# Side-chain swaps in an antibody Fv against a copper chaperone

The starting design was an antibody Fv modelled against a helix and neighbouring strand of the copper insertion chaperone and transporter component from Actinomycetota. All structures and binding effects described here, however plausible, were computed rather than measured.

Target: MSTLDFTVSGMTCQHCVASVTEEVTELPGVSEVDVDLATGRLHVVGEVTAEQVQAAVAEAGSYTAQPA

Starting design: VH: EVQLVESGGGLVQPGGSLRLSCAASGFTLDRSWMNWVRQAPGKGLEWVGEIDIFSTSGTTHYAESVKGRFTISRDDSKNSLYLQMNSLKTEDTAVYYCARDFIGTRRSYDENLRENPWGQGTTVTVSS VL: DIVMTQTPLSLSVTPGQPASISCKSSQSLLYDDDRNDLNWVLQKPGQSPQRLIYENYNRDSGVPDRFSGSGSGTDFTLKISRVEAEDVGVYYCMQNYVYNTFGQGTKLEIK

Folding the sequences together gives this model.
């Protein structure tokens, strides 16, 4: 079980938050996902790697997750 | 049938506190944005705040007029939302509605997420 | 905050005639090629609000096809092709691009 934190660039609206949350939640092994539009923060808990989360964020759109 | 029912309104003095409830039935509170919206007597609709139920913890945001005084929370075991209102002012007098908001995603075609009920409202009167 | 401005604020229409309500946002609501976070909400007398149209073009279930949305970006219009007595109430545009903001409302009455 890992706790991972990221700063996500490129999120400008509520669709961005919803899309990032949806893609990260679909990763096998994820138990918690929290995204904040105002700060760009992404918090993930689960049996996942930073690389898996970064790929899911990129799949959601033109977003980039940097480990925090 | 999909429904939202607000309760907990009443008469309260300025500076007082009140907790409103929003009970959902016919659907589970998940994968949506839930909002509190108010309507002062004879006025239009004013957004109060939201809770992002896509997020596991439920990220909240508030209108500037209520920030620091109002708090939205959820109780999944009761399929309910709450609006805790502190330091109430006469300008907070209104009918308070809860409403489900649809936000499109790559998977936005889920029929459960498209239903957008509003409750019947609960009245808050702040008067000395 | 995104400011939503409606015109007119009041509208009297003869039954069977068309009606149009304009809504302007202080910034673009376009989040995809043709998708805008612009919604139309109706509050009939003595009732709770109900959504009519989401993402500018999509009617909610049970909404008659005489209601349609048009526009994009910052300029939007709700059209009612033939107004009926049941259409009376206050119409609000609402954006859900960043949080929510409502227009001032347009009261529709029958002449």

Numbering is sequential along each chain. Binder residues are labelled HC (heavy chain) or LC (light chain), and unlabelled residues belong to the target.

CDR-H3 lay along the helix, where HC Arg106 and HC Arg107 paired with Glu23 and Glu26, while CDR-H2 followed the strand from Glu32 to Asp36. HC Trp33, HC Ile103, LC Asp37 and CDR-L3 gathered around Gln14 and His15.

## Round 1

Introducing HC S55V, HC D101S, HC R106Q and LC Y99R lowered predicted affinity. HC Gln106 lacked the arginine's salt bridges to Glu23 and Glu59, and HC Val55 lay against Val33 instead of Asp34. No single swap could be blamed, and none was kept.

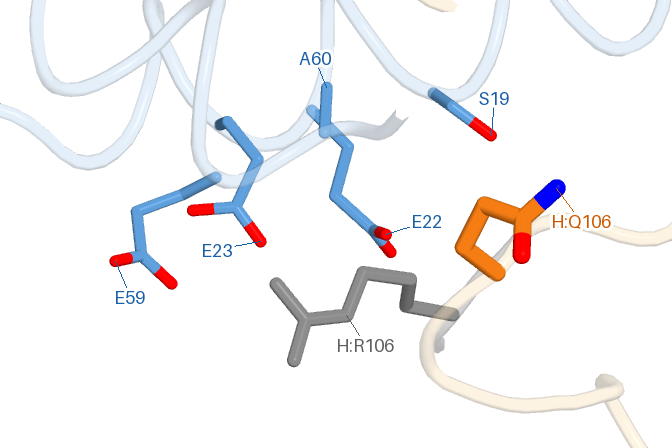
HC R106Q near Glu23 and Glu59, with the old side chain gray, the new one orange and target residues blue. Each close-up shows one of several predicted models, with close polar atoms joined by dashes; the text follows the consensus of the predictions, so the two can differ.

## Round 2

In the calculations, HC E50H, HC T105H, HC R106A and LC Y97S appeared neutral and were not adopted. HC His105 preserved the hydrogen bond to Glu22, and LC Ser97 the backbone bond to Gln14. HC Ala106 gave up the salt bridges, suggesting that they were dispensable or compensated.

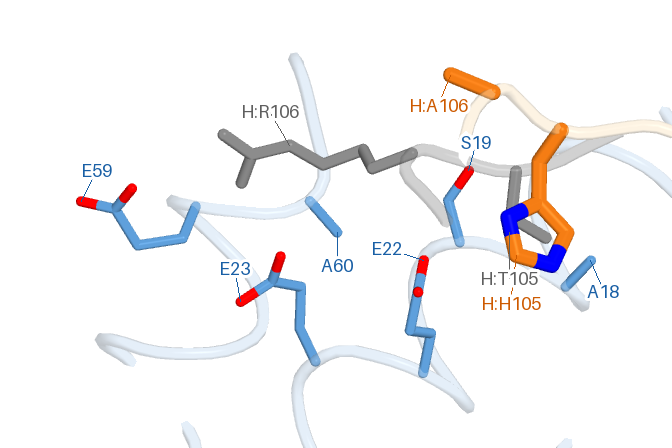
HC T105H and HC R106A near Ala18, Glu22 and Glu23.

## Round 3

Compared with the best design so far, the binder carrying HC G104P, LC N96T and LC Y97L showed essentially unchanged predicted affinity. The proline added packing against His15, the leucine took over contact with Cys13, and all three positions retained their backbone hydrogen bonds. The starting design stayed.

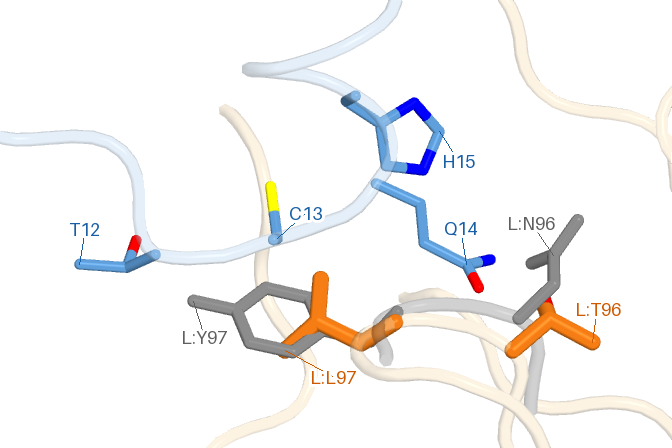
LC Y97L and LC N96T beside Cys13 and Gln14.

## Round 4

Introducing LC N96L alone reduced computed affinity, and it was dropped. The backbone bond to Gln14 persisted and LC Tyr97 gained a hydrogen bond to Thr12, so the contacts did not explain the loss.

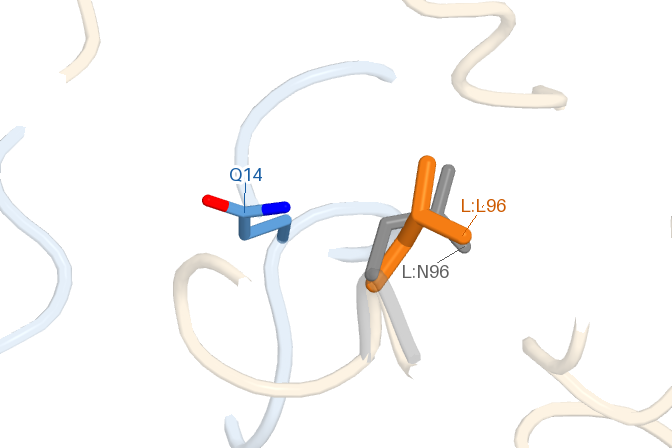
LC N96L beside Gln14.

## Round 5

HC W33F, HC T56P and LC N56V appeared to boost modelled binding and were carried forward. The smaller ring of HC Phe33 still covered Gln14 and Val17, and HC Glu50 gained a hydrogen bond to Gln14. HC Pro56, which has no amide hydrogen, lost the backbone bond to Val33, but HC Ser57 bonded there instead. LC Val56 made no lasting contact, and the credit could not be divided.

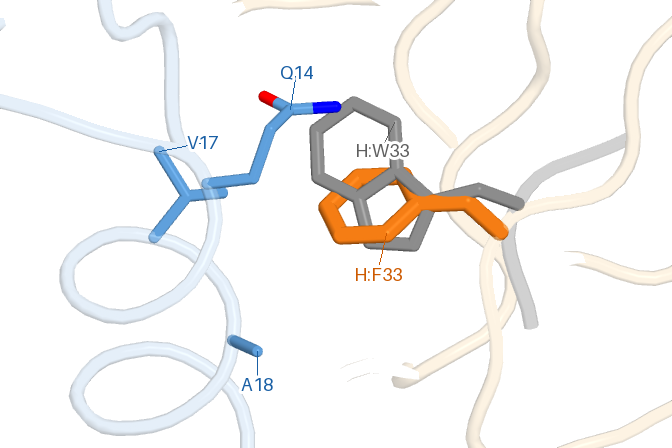
HC W33F beside Gln14, Val17 and Ala18.

## Round 6

Against the new best design, the binder carrying LC D37L, LC Y97G and LC Y99I showed a large loss of predicted affinity and was discarded. Nonpolar LC Leu37 could not reproduce the aspartate's hydrogen bond to His15, and LC Gly97 had no side chain to rest on Cys13. Either loss may have contributed.

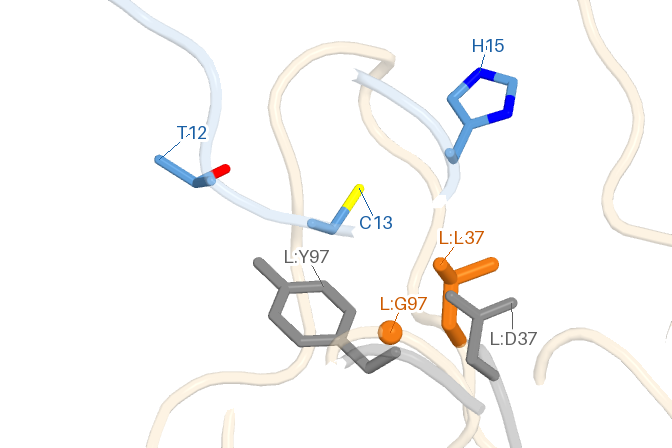
LC Y97G and LC D37L near Cys13 and His15.

## Round 7

Introducing HC E50Q, HC R107S, LC D37A and LC N96Q lowered expected affinity, and none was retained. HC Gln50 still bonded to Gln14, but LC Ala37 no longer reached His15. HC Ser107 traded a salt bridge with Glu23 for hydrogen bonds to Glu22.

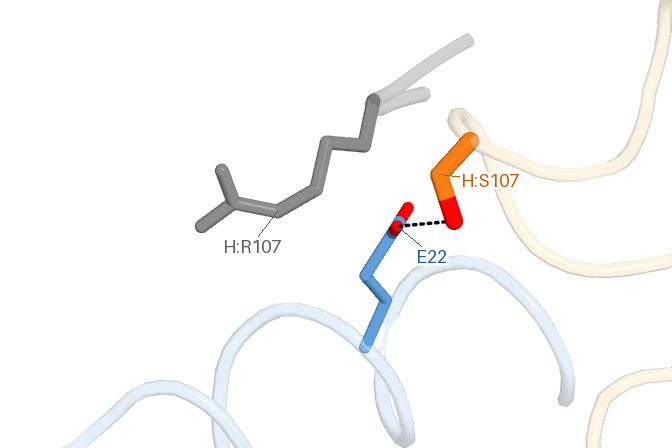
HC R107S beside Glu22, with the old binder laid onto the new pose.

## Round 8

In the models, HC F33W, HC S55N, LC D37L and LC N96D appeared to compromise binding severely and were rejected. HC Trp33 added packing against Ala18, and LC Leu37 against Cys13. However, hydrogen bonds from LC Asp37 to His15, HC Ser55 to Val33 and HC Glu50 to Gln14 disappeared, and the extra packing may have been a poor substitute.

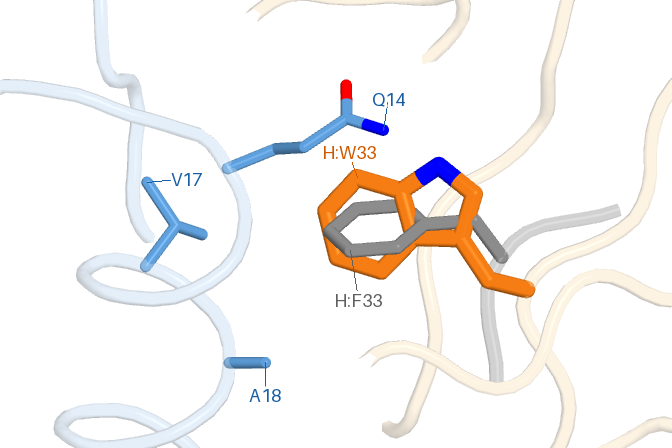
HC F33W beside Gln14, Val17 and Ala18.

## Round 9

Relative to the best design so far, the binder carrying HC F33W, HC F54W and LC Y97F lost predicted affinity and was set aside. HC Trp54 spread from Thr21 and Thr25 across to the strand, while HC Ser55 and HC Ser57 lost their bonds to the Val33 backbone. The added bulk may have unsettled the loop. LC Phe97 reproduced the tyrosine's contacts.

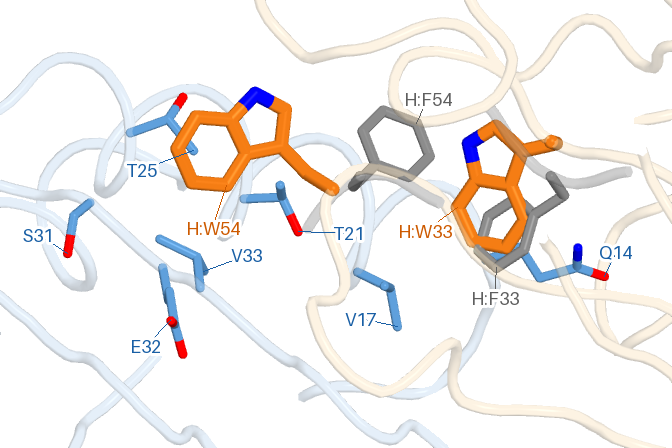
HC F54W and HC F33W near Val17, Thr21 and Val33, with the old binder laid onto the new pose.

## Round 10

Introducing HC D52N, HC G104P, HC R106K and LC Y97L raised predicted affinity, and all were kept. HC Asn52, whose amide can donate hydrogen bonds where aspartate cannot, engaged the Val35 backbone. HC Pro104 settled against His15, HC Lys106 bonded to the backbone of Glu59 in place of a bond to Ser19, and HC Ile53 gained contact with Ala18 and Thr21. The proline and leucine had belonged to the neutral set of round 3, which hinted at the other swaps without isolating them.

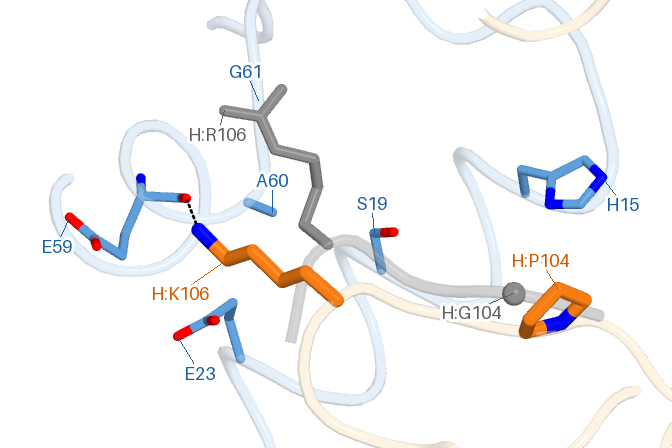
HC R106K and HC G104P near His15, Ser19 and Glu59.

## Round 11

HC F33L, HC T59H, HC S108N and LC V98T appeared to weaken computed binding greatly and were dropped. HC Leu33 lost Val17 and LC Thr98 lost Cys13, thinning the hydrophobic contact. HC His59 still bonded to Asp34, but HC Asn52 let go of Val35.

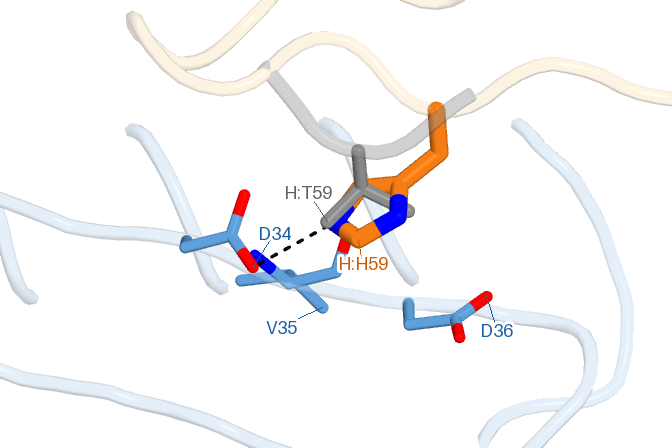
HC T59H beside Asp34, Val35 and Asp36.

## Round 12

Compared with the best design so far, the HC I103Y variant showed about the same predicted affinity and was not adopted. Tyrosine covered Gln14 and His15 as isoleucine had, while contact with Ala18 passed to HC Phe33, suggesting that either side chain could serve.

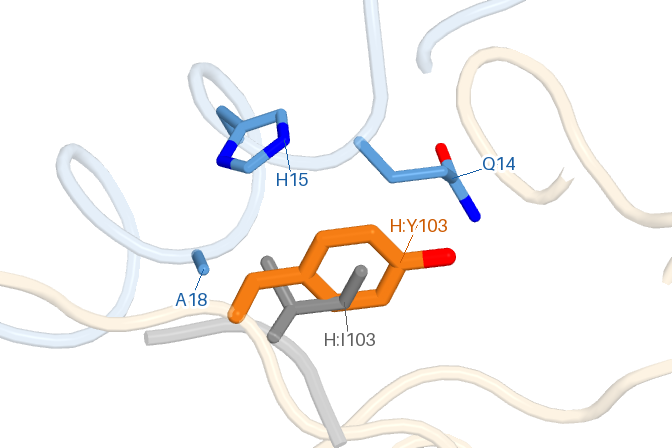
HC I103Y beside Gln14, His15 and Ala18.

## Round 13

Introducing HC N52R, HC S55M, HC R107H and LC D37N sharply lowered modelled affinity, and none was kept. HC His107 reduced the Glu23 salt bridge to a hydrogen bond, HC Met55 lost the bond to Asp34, and HC Ile53 lost its helix packing. HC Arg52 and LC Asn37 maintained the bonds to Val35 and His15, although both altered the local charge.

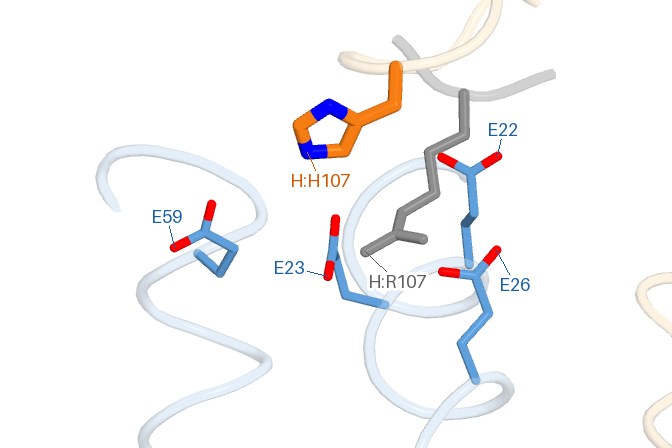
HC R107H near Glu22, Glu23 and Glu26.

## Round 14

In the calculations, HC I53T, HC F54A, LC Y31L and LC V98R appeared to impair binding severely and were rejected. The smaller CDR-H2 side chains surrendered packing against Ala18, Thr21 and Thr25, and LC Arg98 lay against Leu37 instead of Cys13. HC Glu50 also lost its bond to Gln14, leaving several possible causes.

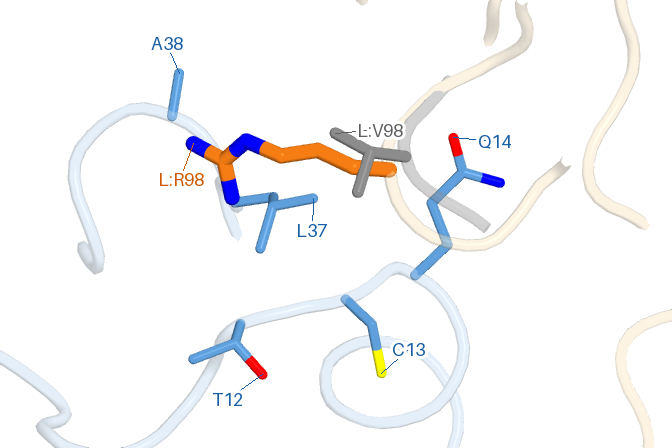
LC V98R near Cys13 and Leu37.

## Round 15

Against the best design so far, the binder carrying HC F33S, HC T59H, HC P104S and LC Y99V showed a large drop in predicted affinity and was discarded. HC Ser33 could not replace the ring's packing against Gln14 and Val17, and HC Ser104 exchanged packing against His15 for another hydrogen bond. As in round 11, HC His59 coincided with loss of the bond between HC Asn52 and Val35.

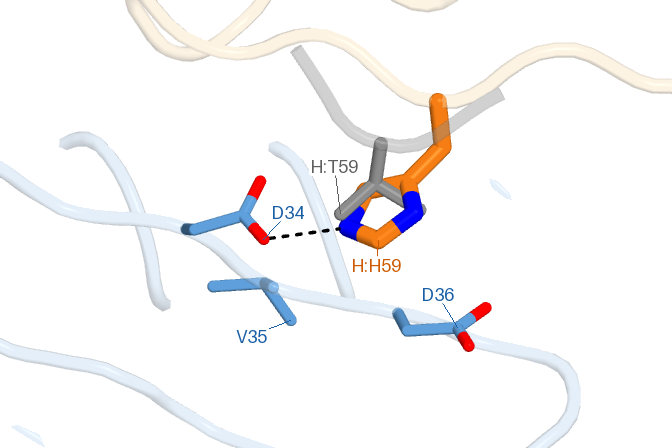
HC T59H near Asp34, Val35 and Asp36.

## Round 16

Introducing HC F54G alone raised predicted affinity, and it was carried forward. The ring's packing against Thr21, Thr25 and Val33 vanished, but HC Ser55 formed a backbone-to-backbone bond with Val33, and HC Thr59 bonded to the Val35 backbone. Small, flexible glycine probably let the loop pair better with the strand. The same Val33 bond had accompanied alanine in round 14, where other swaps may have masked any benefit.

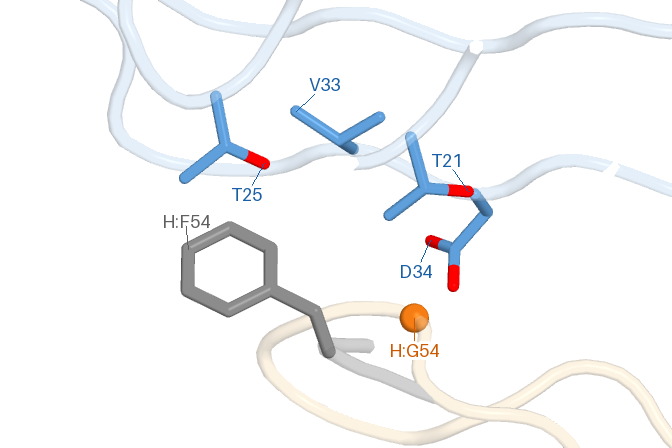
HC F54G near Thr21, Thr25 and Val33.

## Round 17

HC R31G, HC F33W, HC G54W and HC R114Q appeared to compromise modelled binding heavily and were dropped. HC Trp54 occupied Thr21 and Thr25 while HC Ile53 lost its helix packing. HC Trp33 matched the phenylalanine's contacts, but HC Glu50 lost its bond to Gln14. Neither replaced arginine had been in stable contact with the target.

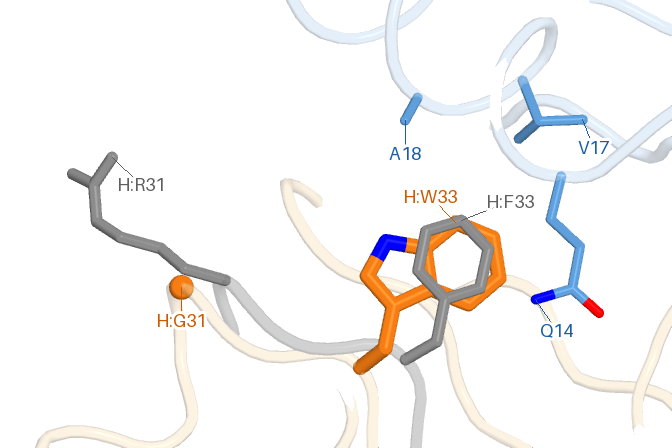
HC F33W and HC R31G with Gln14, Val17 and Ala18.

## Round 18

Compared with the best design so far, the binder carrying HC S108H, LC D37N and LC V98S showed lower predicted affinity and was not kept. Hydrogen bonds to Glu22 and His15 survived, but LC Ser98 lacked the valine's packing against Cys13. That loss, or the missing negative charge beside His15, may have been responsible.

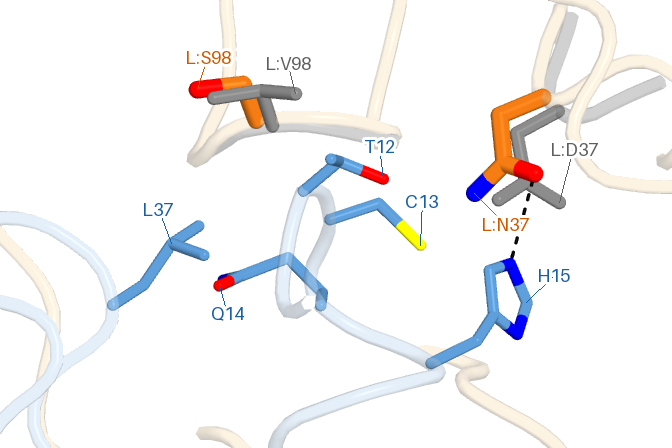
LC V98S and LC D37N near Cys13, His15 and Leu37.

## Final design and target preferences

The best design overall came from round 16 and was predicted to bind far better than the start. It carried HC W33F, D52N, F54G, T56P, G104P and R106K, together with LC N56V and Y97L.

Final design: VH: EVQLVESGGGLVQPGGSLRLSCAASGFTLDRSFMNWVRQAPGKGLEWVGEINIGSPSGTTHYAESVKGRFTISRDDSKNSLYLQMNSLKTEDTAVYYCARDFIPTKRSYDENLRENPWGQGTTVTVSS VL: DIVMTQTPLSLSVTPGQPASISCKSSQSLLYDDDRNDLNWVLQKPGQSPQRLIYEVYNRDSGVPDRFSGSGSGTDFTLKISRVEAEDVGVYYCMQNLVYNTFGQGTKLEIK

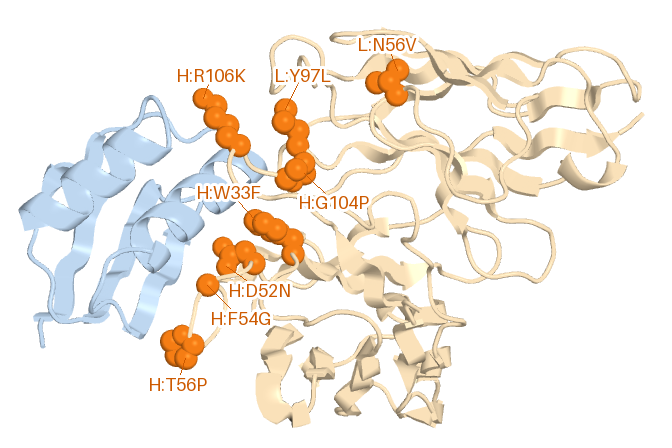
The final complex, with the target pale blue, the binder pale orange and side chains that differ from the start as orange spheres.

Around Cys13, Gln14 and His15, the predictions favored hydrophobic packing from HC Phe33, HC Pro104, LC Val98 and isoleucine or tyrosine at HC 103, with hydrogen bonds from HC Glu50, LC Asp37 and the LC Leu97 backbone. Further along the helix, they favored nonpolar HC Ile53 against Ala18 and Thr21, hydrogen-bonding side chains at HC 105 and HC 108 for Glu22, and positive HC Arg107 for Glu23. At the strand, they favored glycine at HC 54, with HC Asn52, HC Ser55 and HC Thr59 bonding to the target's backbone.

The predictions argued against a large ring at HC 54 and leucine at LC 96, each supported by a single swap. Every set that replaced HC Phe33, HC Ser55, LC Asp37, LC Val98 or LC Tyr99 also fared worse, so these appeared best preserved, although none was tested alone.